The target is the addiction module toxin RelE from an unclassified Bacteroides.

Target sequence: MIRRIIFHKHHFLEFYQNLDSEVQEKIEYVFYIIRNSEIIPSKFFKSLEGAEGLYEIRIQFSNNIFRIFCFFDEDHIVILLHGLQKKSQKLLKKEIIKAAYLRQEYYREKGIKKS

Starting binder sequence: MEKISEEFKKAMEEFADKYLKKKKSDEDFARVLSFPLRFYVLFYRKIERTGNYEELDGYQDFYEEFLEILRARRR

Predicted structure:
């Protein structure tokens, strides 16, 4: 593996447990790609405009799109924040704000701000 | 908690040996990879109810070890 995926608290797991098994399997396929591929295809992994350092993992299954927000703590560690199935831009903006808050929480608890 | 971890390790190795004897497509292997995270969710729910949140760190390491066992045995 060239990247690790680490879950910040329970938020992603809570999202993941409510998904159909076929969606869960697609998510695991994309996670496998993220862990092992030098270049992550942009259809699975995009930076978020207007939210410096935040990324979204995109999973498409049938007519549904699922988004998982994350960031890099160090170059090869991917911290997962939370996930959602939403199509509204208004709701997406709100969820990006939540992801930024969760990132701050992660660093506060890790103590990295002191360095 | 170490006893549960050891029992899961033995079960994981037996599962990996049995399930990965034959070559797997990426899609079929992704199905196998969903098993560790499903166990992680079950333990998270138990920890959330008891309030022993610090036990979750041990499960992150266990989850990653399970993934590595599966990845190393893919042939």
């Amino acid at each position: 593996m060239i990247r690790r995926i680490i879950f910040h608290k329970h938020h992603f797991l809570e999202f993941y447990q409510n998904l159909d098994s076929e969606v869960q399997e697609k998510i695991e396929y994309v996670f496998y790609i993220i862990r092992n591929s030098e270049i992550i295809p942009s259809k699975f992994f995009k930076s978020l405009e207007g939210a410096e350092g935040l990324y979204e993992i995109r999973i498409q299954f049938s007519n549904n799109i699922f988004r998982i927000f994350c960031f890099f703590d160090e170059d090869h560690i991917v911290i997962l924040l939370h996930g959602l199935q939403k199509k509204s831009q208004k709701l997406l903006k709100k969820e990006i704000i939540k992801a930024a808050y969760l990132r701050q929480e992660y660093y506060r608890e890790k103590g990295i701000k002191k360095s | 908690m170490e006893k549960i971890s050891e029992e899961f390790k033995k079960a994981m190795e037996e599962f990996a040996d049995k399930y990965l004897k034959k070559k797997k497509s990426d899609e079929d292997f992704a199905r196998v990879l969903s098993f560790p995270l499903r166990f992680y969710v079950l333990f998270y729910r138990k920890i959330e109810r008891t309030g022993n949140y610090e036990e979750l760190d041990g499960y992150q390491d266990f989850y990653e070890e399970f993934l590595e066992i599966l990845r190393a045995r893919r042939r």

Every structure and effect described here comes from computational prediction, and none has been confirmed by experiment.

The first candidate carries S34V in the binder's second helix and is predicted to bind far better than the starting design. The serine rests against target E28, while the valine reaches both E25 and E28. Glutamate has a nonpolar stem beneath its charged tip, and a small branched hydrocarbon plausibly covers these stems better than a hydroxyl does. Binder D26 also gains contact with target Y32. This candidate becomes the template, the best design so far, on which further substitutions are made.

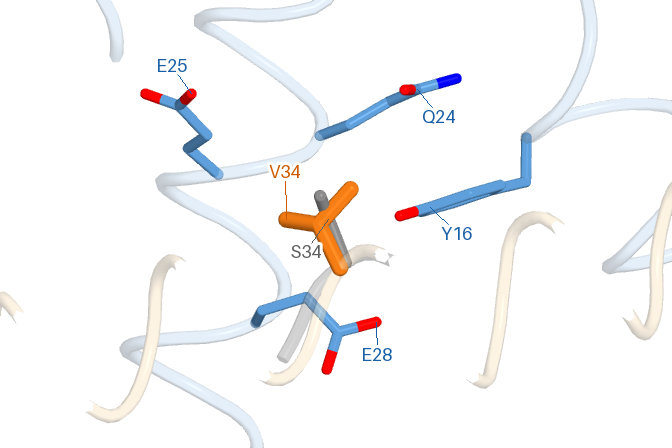
S34V is shown with target Y16, Q24, E25 and E28, with the old side chain gray, the new one orange and target residues blue. Throughout, dashed lines are the polar contacts of just the one model drawn; the text counts only contacts that most of the models share.

The model suggests that L33A and E64S together greatly hinder recognition of the target. In the template, L33 of the second helix grazes target E28, Y32 and R35, and E64 of the third helix forms a salt bridge with target R4. The candidate cannot be placed reliably on the target. It gives up both nonpolar bulk and a charge pair, and either loss could be responsible.

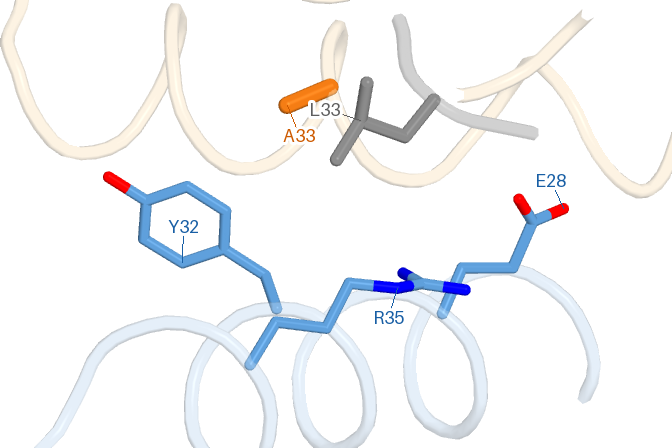
L33A is shown with target E28, Y32 and R35.

With L56F in the binder's third helix, predicted affinity falls far below that of the template. The leucine fits against target K9, H10 and L13, whereas the phenylalanine candidate has no dependable bound arrangement. Both side chains are hydrophobic, so shape is the likely difficulty: a broad, rigid ring may not fit where leucine does.

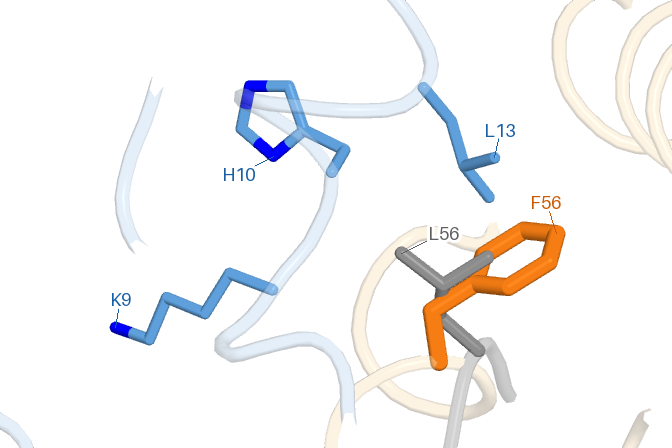
L56F is shown with target K9, H10 and L13.

Taken alone, L37T is expected to make the binder hold the target more tightly. This second-helix leucine lies against target F7, Y16 and E28. Threonine still touches both aromatic residues and turns the contact with E28 into a hydrogen bond. The site is partly nonpolar and partly charged, which seems to suit a side chain offering both a methyl and a hydroxyl group. L37T joins S34V in the template.

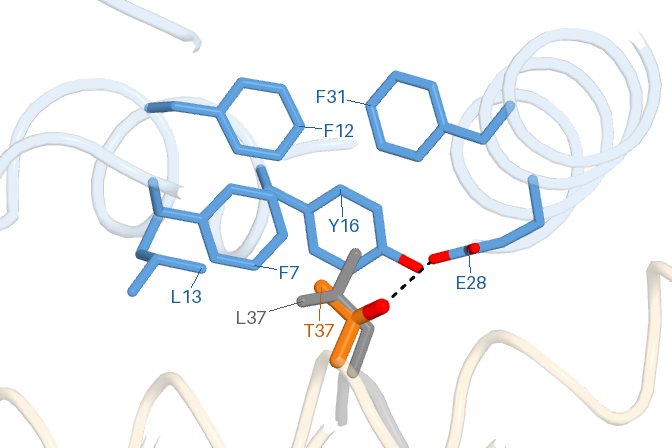
L37T is shown with target F7, F12, L13, Y16, E28 and F31.

Against the template, the candidate combining V34L and Y44L loses heavily on predicted binding. In the template's second helix, V34 nestles against target Q24, E25 and E28, and Y44 covers target H10 and L13. With both replaced, no reliable complex emerges. Leucine may be too long for the first site or a poor stand-in for a flat ring at the second, but the pair does not separate these possibilities.

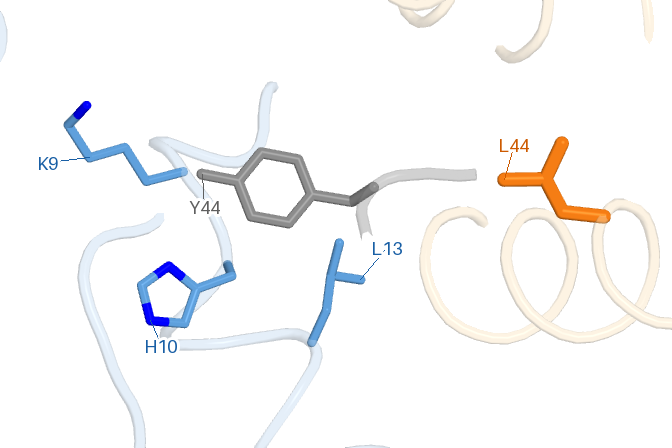
Y44L is shown with target K9, H10 and L13, with the candidate laid onto the template's pose.

The model suggests that E48W strongly hinders recognition. Binder E48, in the second helix, sits near target E14, so removing its charge might seem helpful. The tryptophan, however, only brushes target H10, and the binder shifts. Binder F35 gains contact with target E25, while binder D26 and E27 lose their hold on target Y32 and Y29. The bulky ring apparently costs more than any relief from repulsion is worth.

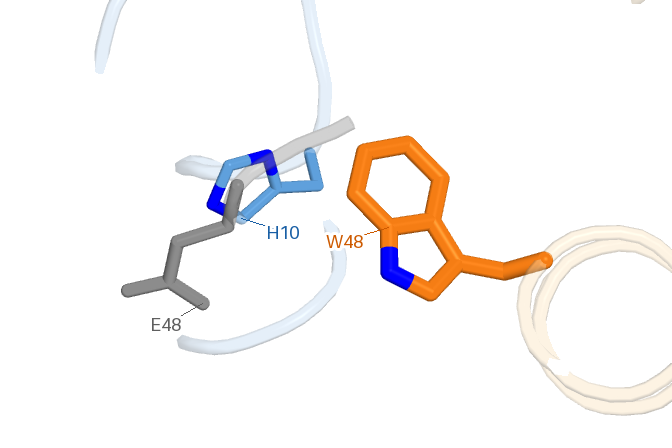
E48W is shown with target H10, with the template laid onto the new pose.

Y44E on the binder gives a sharply decreased predicted affinity. The tyrosine that lies across target H10 and L13 becomes a smaller, charged residue, and the candidate finds no trustworthy placement. This single substitution shows that position 44 matters in its own right. Together with the earlier leucine candidate, it is consistent with a need for a broad aromatic surface here.

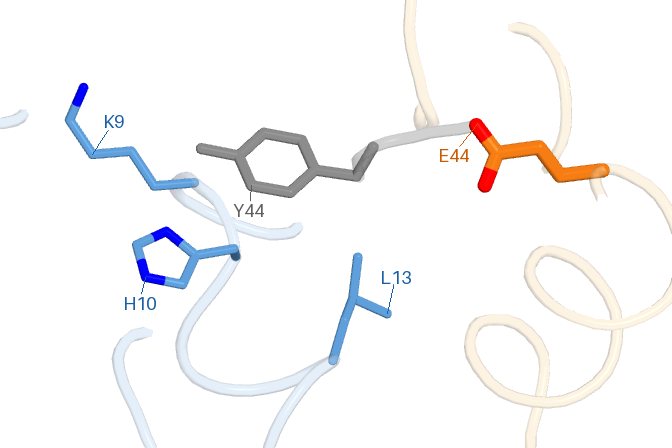
Y44E is shown with target K9, H10 and L13, with the candidate laid onto the template's pose.

The candidate with L42D and R75Q is predicted to bind more tightly than the template. Neither position, one in the second helix and the other at the binder's C-terminus, touches the target consistently before or after. Elsewhere, binder L67 settles against target R35, and binder T37 loses contact with target F7. The contacts offer no clear explanation, and neither substitution can be credited alone. Both are carried into the template.

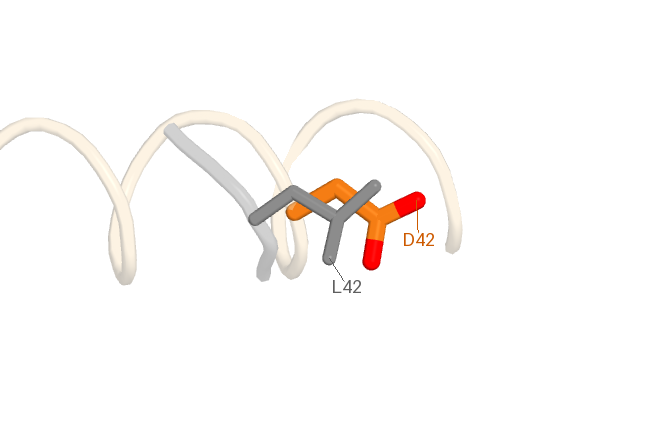
L42D is shown, with no target residue close enough to be drawn.

Against this template, R31K with Q60S is expected to lose by a wide margin. In the second helix, R31 forms a salt bridge with target E25, whereas lysine keeps the contact without the bridge. In the third helix, Q60 hydrogen-bonds to the backbone of target I5, whereas serine scarcely reaches target R4 and I5. Although both substitutions look conservative, each removes a specific polar interaction, and either could account for the drop.

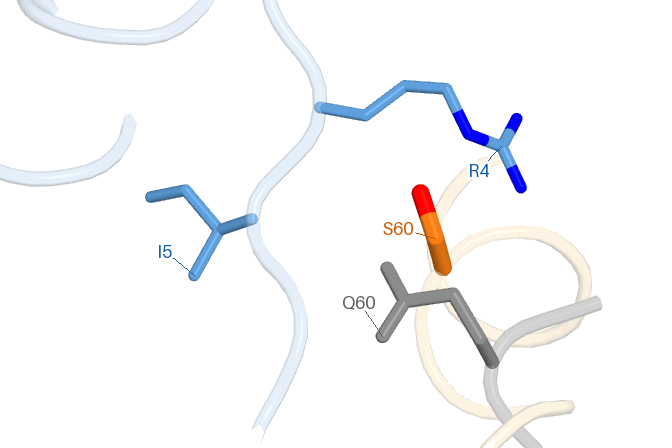
Q60S is shown with target R4 and I5, with the template laid onto the new pose.

The model suggests that A30V with A72E greatly hinders recognition. Binder A30, in the second helix, lies against target E25 and Y29, and valine touches E28 and Y29 instead. Position 72, in the third helix, has no lasting target contact in either form. Binder Y63 also loses its hydrogen bond to target R35. Crowding at position 30 is a plausible cause, although the added glutamate cannot be excluded.

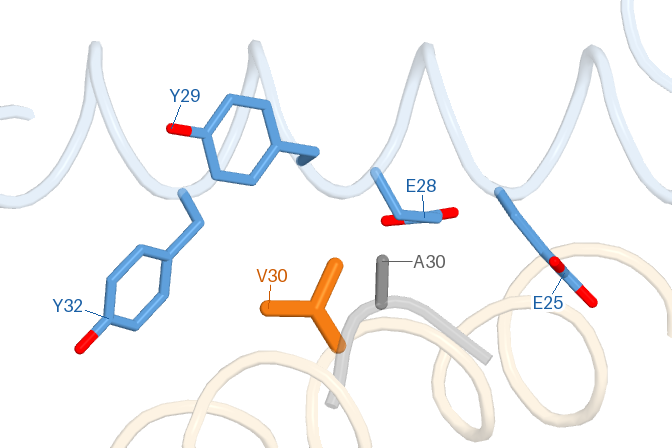
A30V is shown with target E25, E28, Y29 and Y32.

With R74L, near the end of the binder's third helix, computed affinity drops steeply. The arginine makes only glancing contact with target Y32, and leucine makes no persistent contact. Arginine can interact favorably with a tyrosine ring, but so faint a contact does not readily explain so large a loss.

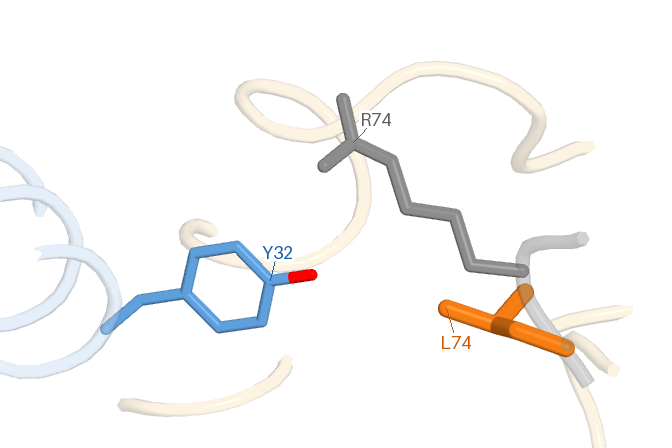
R74L is shown with target Y32.

Taken alone, Q60S is predicted to leave the binder holding the target far less tightly. The hydrogen bond to the backbone of target I5 disappears again, and binder Y40 and Y63 both lose contact with target F7. New hydrogen bonds from binder R38 and Y44 to target S21 and Q17 do not compensate. Glutamine probably has the reach to anchor the third helix to this target strand, which serine lacks. Q60S is thus enough to produce a large loss, and the separate effect of R31K remains unknown.

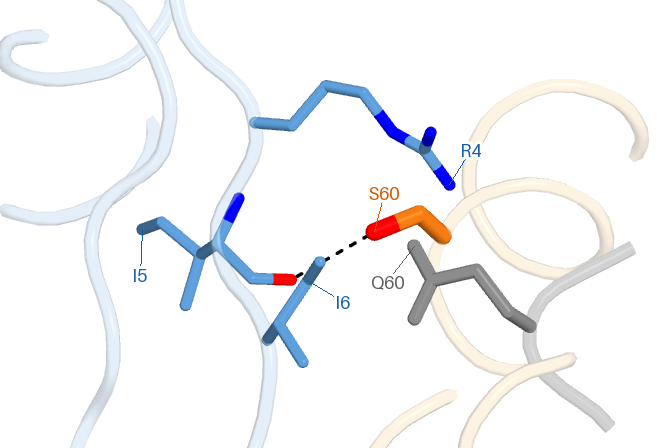
Q60S is shown with target R4, I5 and I6, with the template laid onto the new pose.

Against the template, L33M loses badly on modelled binding. Here the binder's leucine presses against both target E28 and Y32, while methionine retains only E28. Binder A30 gains contact with E28 as well, to little apparent benefit. Leucine's branched shape seems to fill the space beside Y32 in a way that flexible methionine does not, and presumably neither does the much smaller alanine tried earlier.

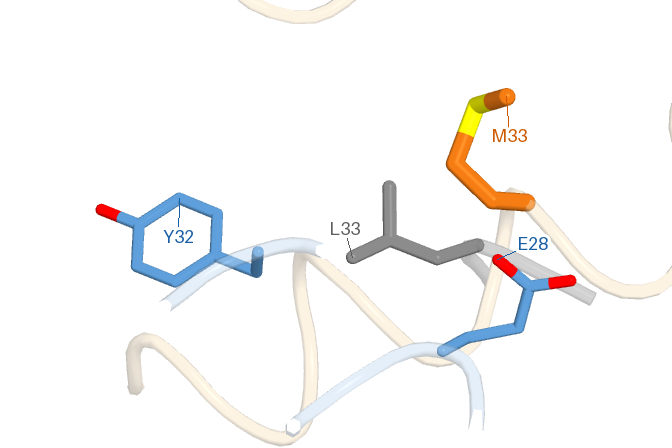
L33M is shown with target E28 and Y32.

The model suggests that A30I severely hinders recognition. Although isoleucine is larger than alanine, it only skims target E25 and Y29, against which the alanine sits snugly. The third helix also rearranges its contacts, with binder Y63 leaving target F7 and packing against R35. Considered with the valine candidate, this suggests that position 30 lies at a close approach between helices, with little room for a branched side chain.

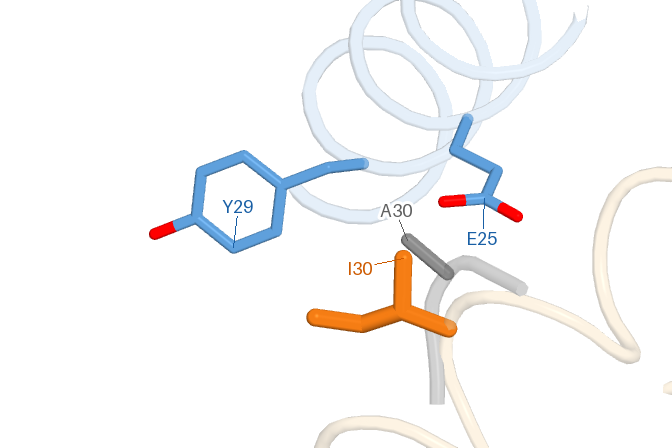
A30I is shown with target E25 and Y29.

For R45Q combined with I69D, predicted affinity is decreased relative to the template. At position 45, in the second helix, glutamine preserves arginine's hydrogen bond to target Q17. Position 69, in the third helix, stays clear of the target. The losses appear elsewhere: binder R31 gives up its salt bridge with target E25, and binder Q60 and Y63 their hydrogen bonds to target I5 and R35. The effect seems indirect and cannot be assigned to either substitution.

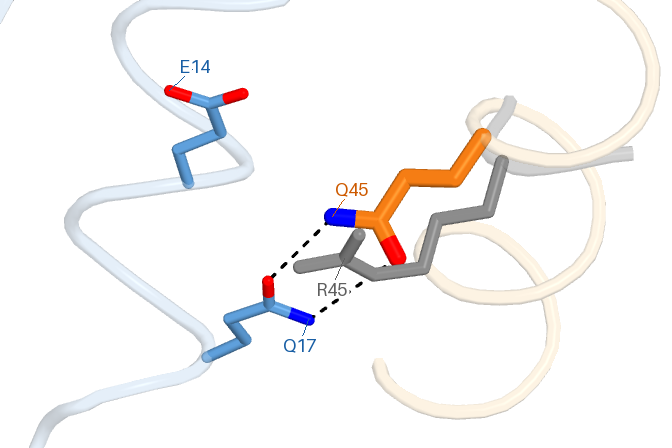
R45Q is shown with target E14 and Q17.

The candidate carrying F29L and E68V is expected to bind less tightly than the template. Binder F29, in the second helix, rests on target Y32, which leucine hardly reaches. In the third helix, valine loses the marginal contact that E68 makes with target M1. Weaker aromatic packing is a reasonable explanation, though the two substitutions are not tested apart.

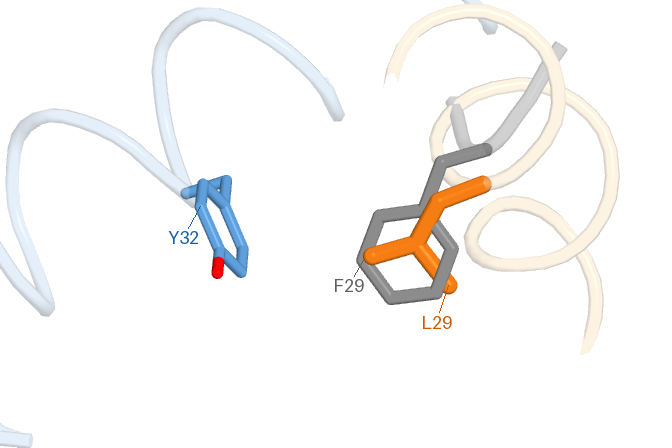
F29L is shown with target Y32.

Against the template, R45E suffers a large loss in predicted binding. The hydrogen bond to target Q17 gives way to a faint touch. Binder Y40 and Y63 also leave target F7, although binder Y59 moves onto it. Arginine and glutamine can both donate a hydrogen bond, and both keep this link, whereas charged glutamate cannot donate one. Its negative charge may also be unwelcome in the neighborhood of target E14.

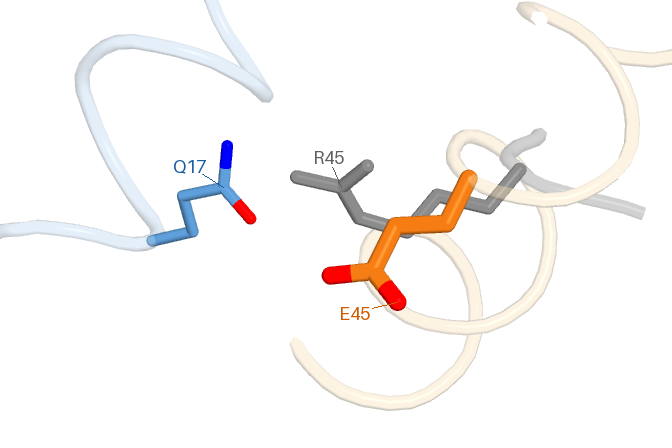
R45E is shown with target Q17.

The model suggests that E27T, early in the binder's second helix, greatly hinders recognition. Neither residue contacts the target consistently in this comparison. Binder A30 nevertheless loses target Y29, binder Y63 loses target F7, and the salt bridge to target R4 passes from binder E64 to D61. Threonine is less favorable in helices than glutamate and might disturb the local structure, but the contacts do not establish a cause.

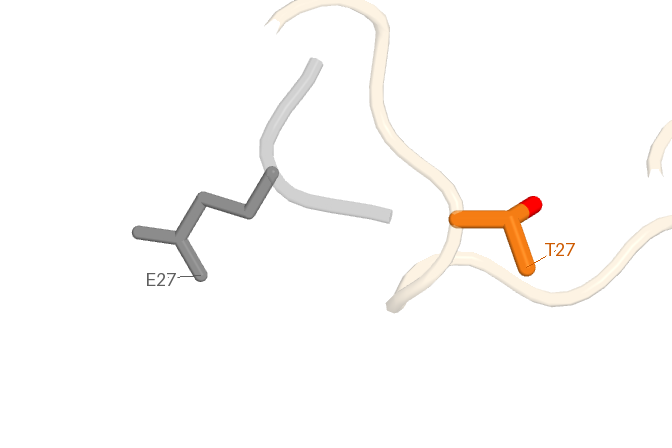
E27T is shown with the template laid onto the new pose and no target residue close enough to be drawn.

With R74E on the binder, predicted affinity is lower than the template's. The light touch on target Y32 disappears, and binder A30 and Y40 lose contact with target Y29 and F7. Both a nonpolar and an acidic replacement therefore fall short of arginine. Its length or positive charge may help, although charge alone does not explain why leucine fares worse than glutamate.

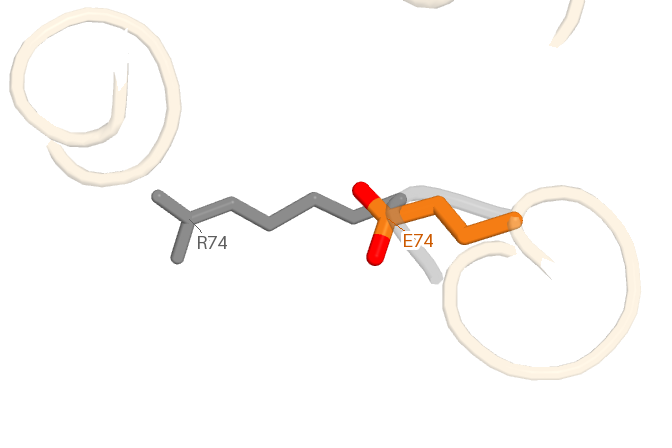
R74E is shown with the template laid onto the new pose and no target residue close enough to be drawn.

The best design overall carries S34V, L37T, L42D and R75Q. It has a confidently modelled interface and is predicted to bind far better than the starting design.

Final binder sequence: MEKISEEFKKAMEEFADKYLKKKKSDEDFARVLVFPTRFYVDFYRKIERTGNYEELDGYQDFYEEFLEILRARRQ

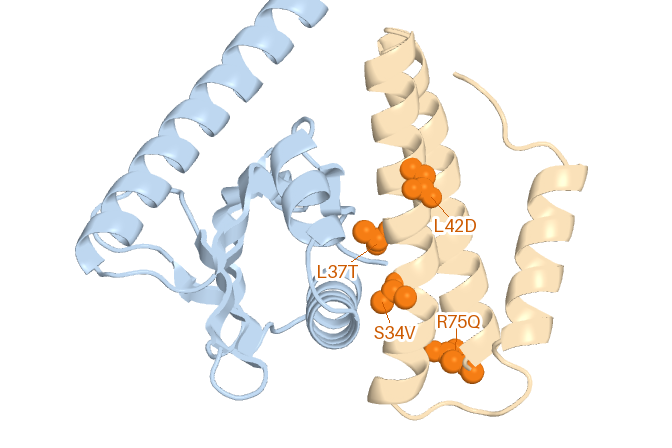
The final complex is shown with the target pale blue, the binder pale orange and the side chains that differ from the start as orange spheres.

Against this target, the predictions favor a second helix with closely fitted side chains along the target surface that carries Q24, E25, E28, Y29 and Y32. That means a small alanine at binder position 30, leucine at 33, a compact valine at 34, and threonine at 37 to hydrogen-bond with target E28. In the final model, binder F29 also packs against target Y32, and binder R31 pairs with target E25. Farther along, the predictions favor tyrosine at binder position 44 over target K9, H10 and L13, and a hydrogen-bond donor, preferably arginine, at 45 for target Q17.

In the third helix, the favored residues are leucine at 56, a glutamine at 60 that can reach the backbone of target I5, and arginine at 74. Binder Y40 and Y63 against target F7, and binder E64 paired with target R4, also support the modelled interface, although none is tested alone.

The predictions disfavor extra bulk at binder positions 30, 48 and 56, negative charge at 44, 45 and 74, a short side chain at 60, methionine at 33 and threonine at 27. They reward matching the shape and hydrogen-bonding needs of each site more than adding hydrophobic surface, and they remain sensitive to positions that hardly touch the target.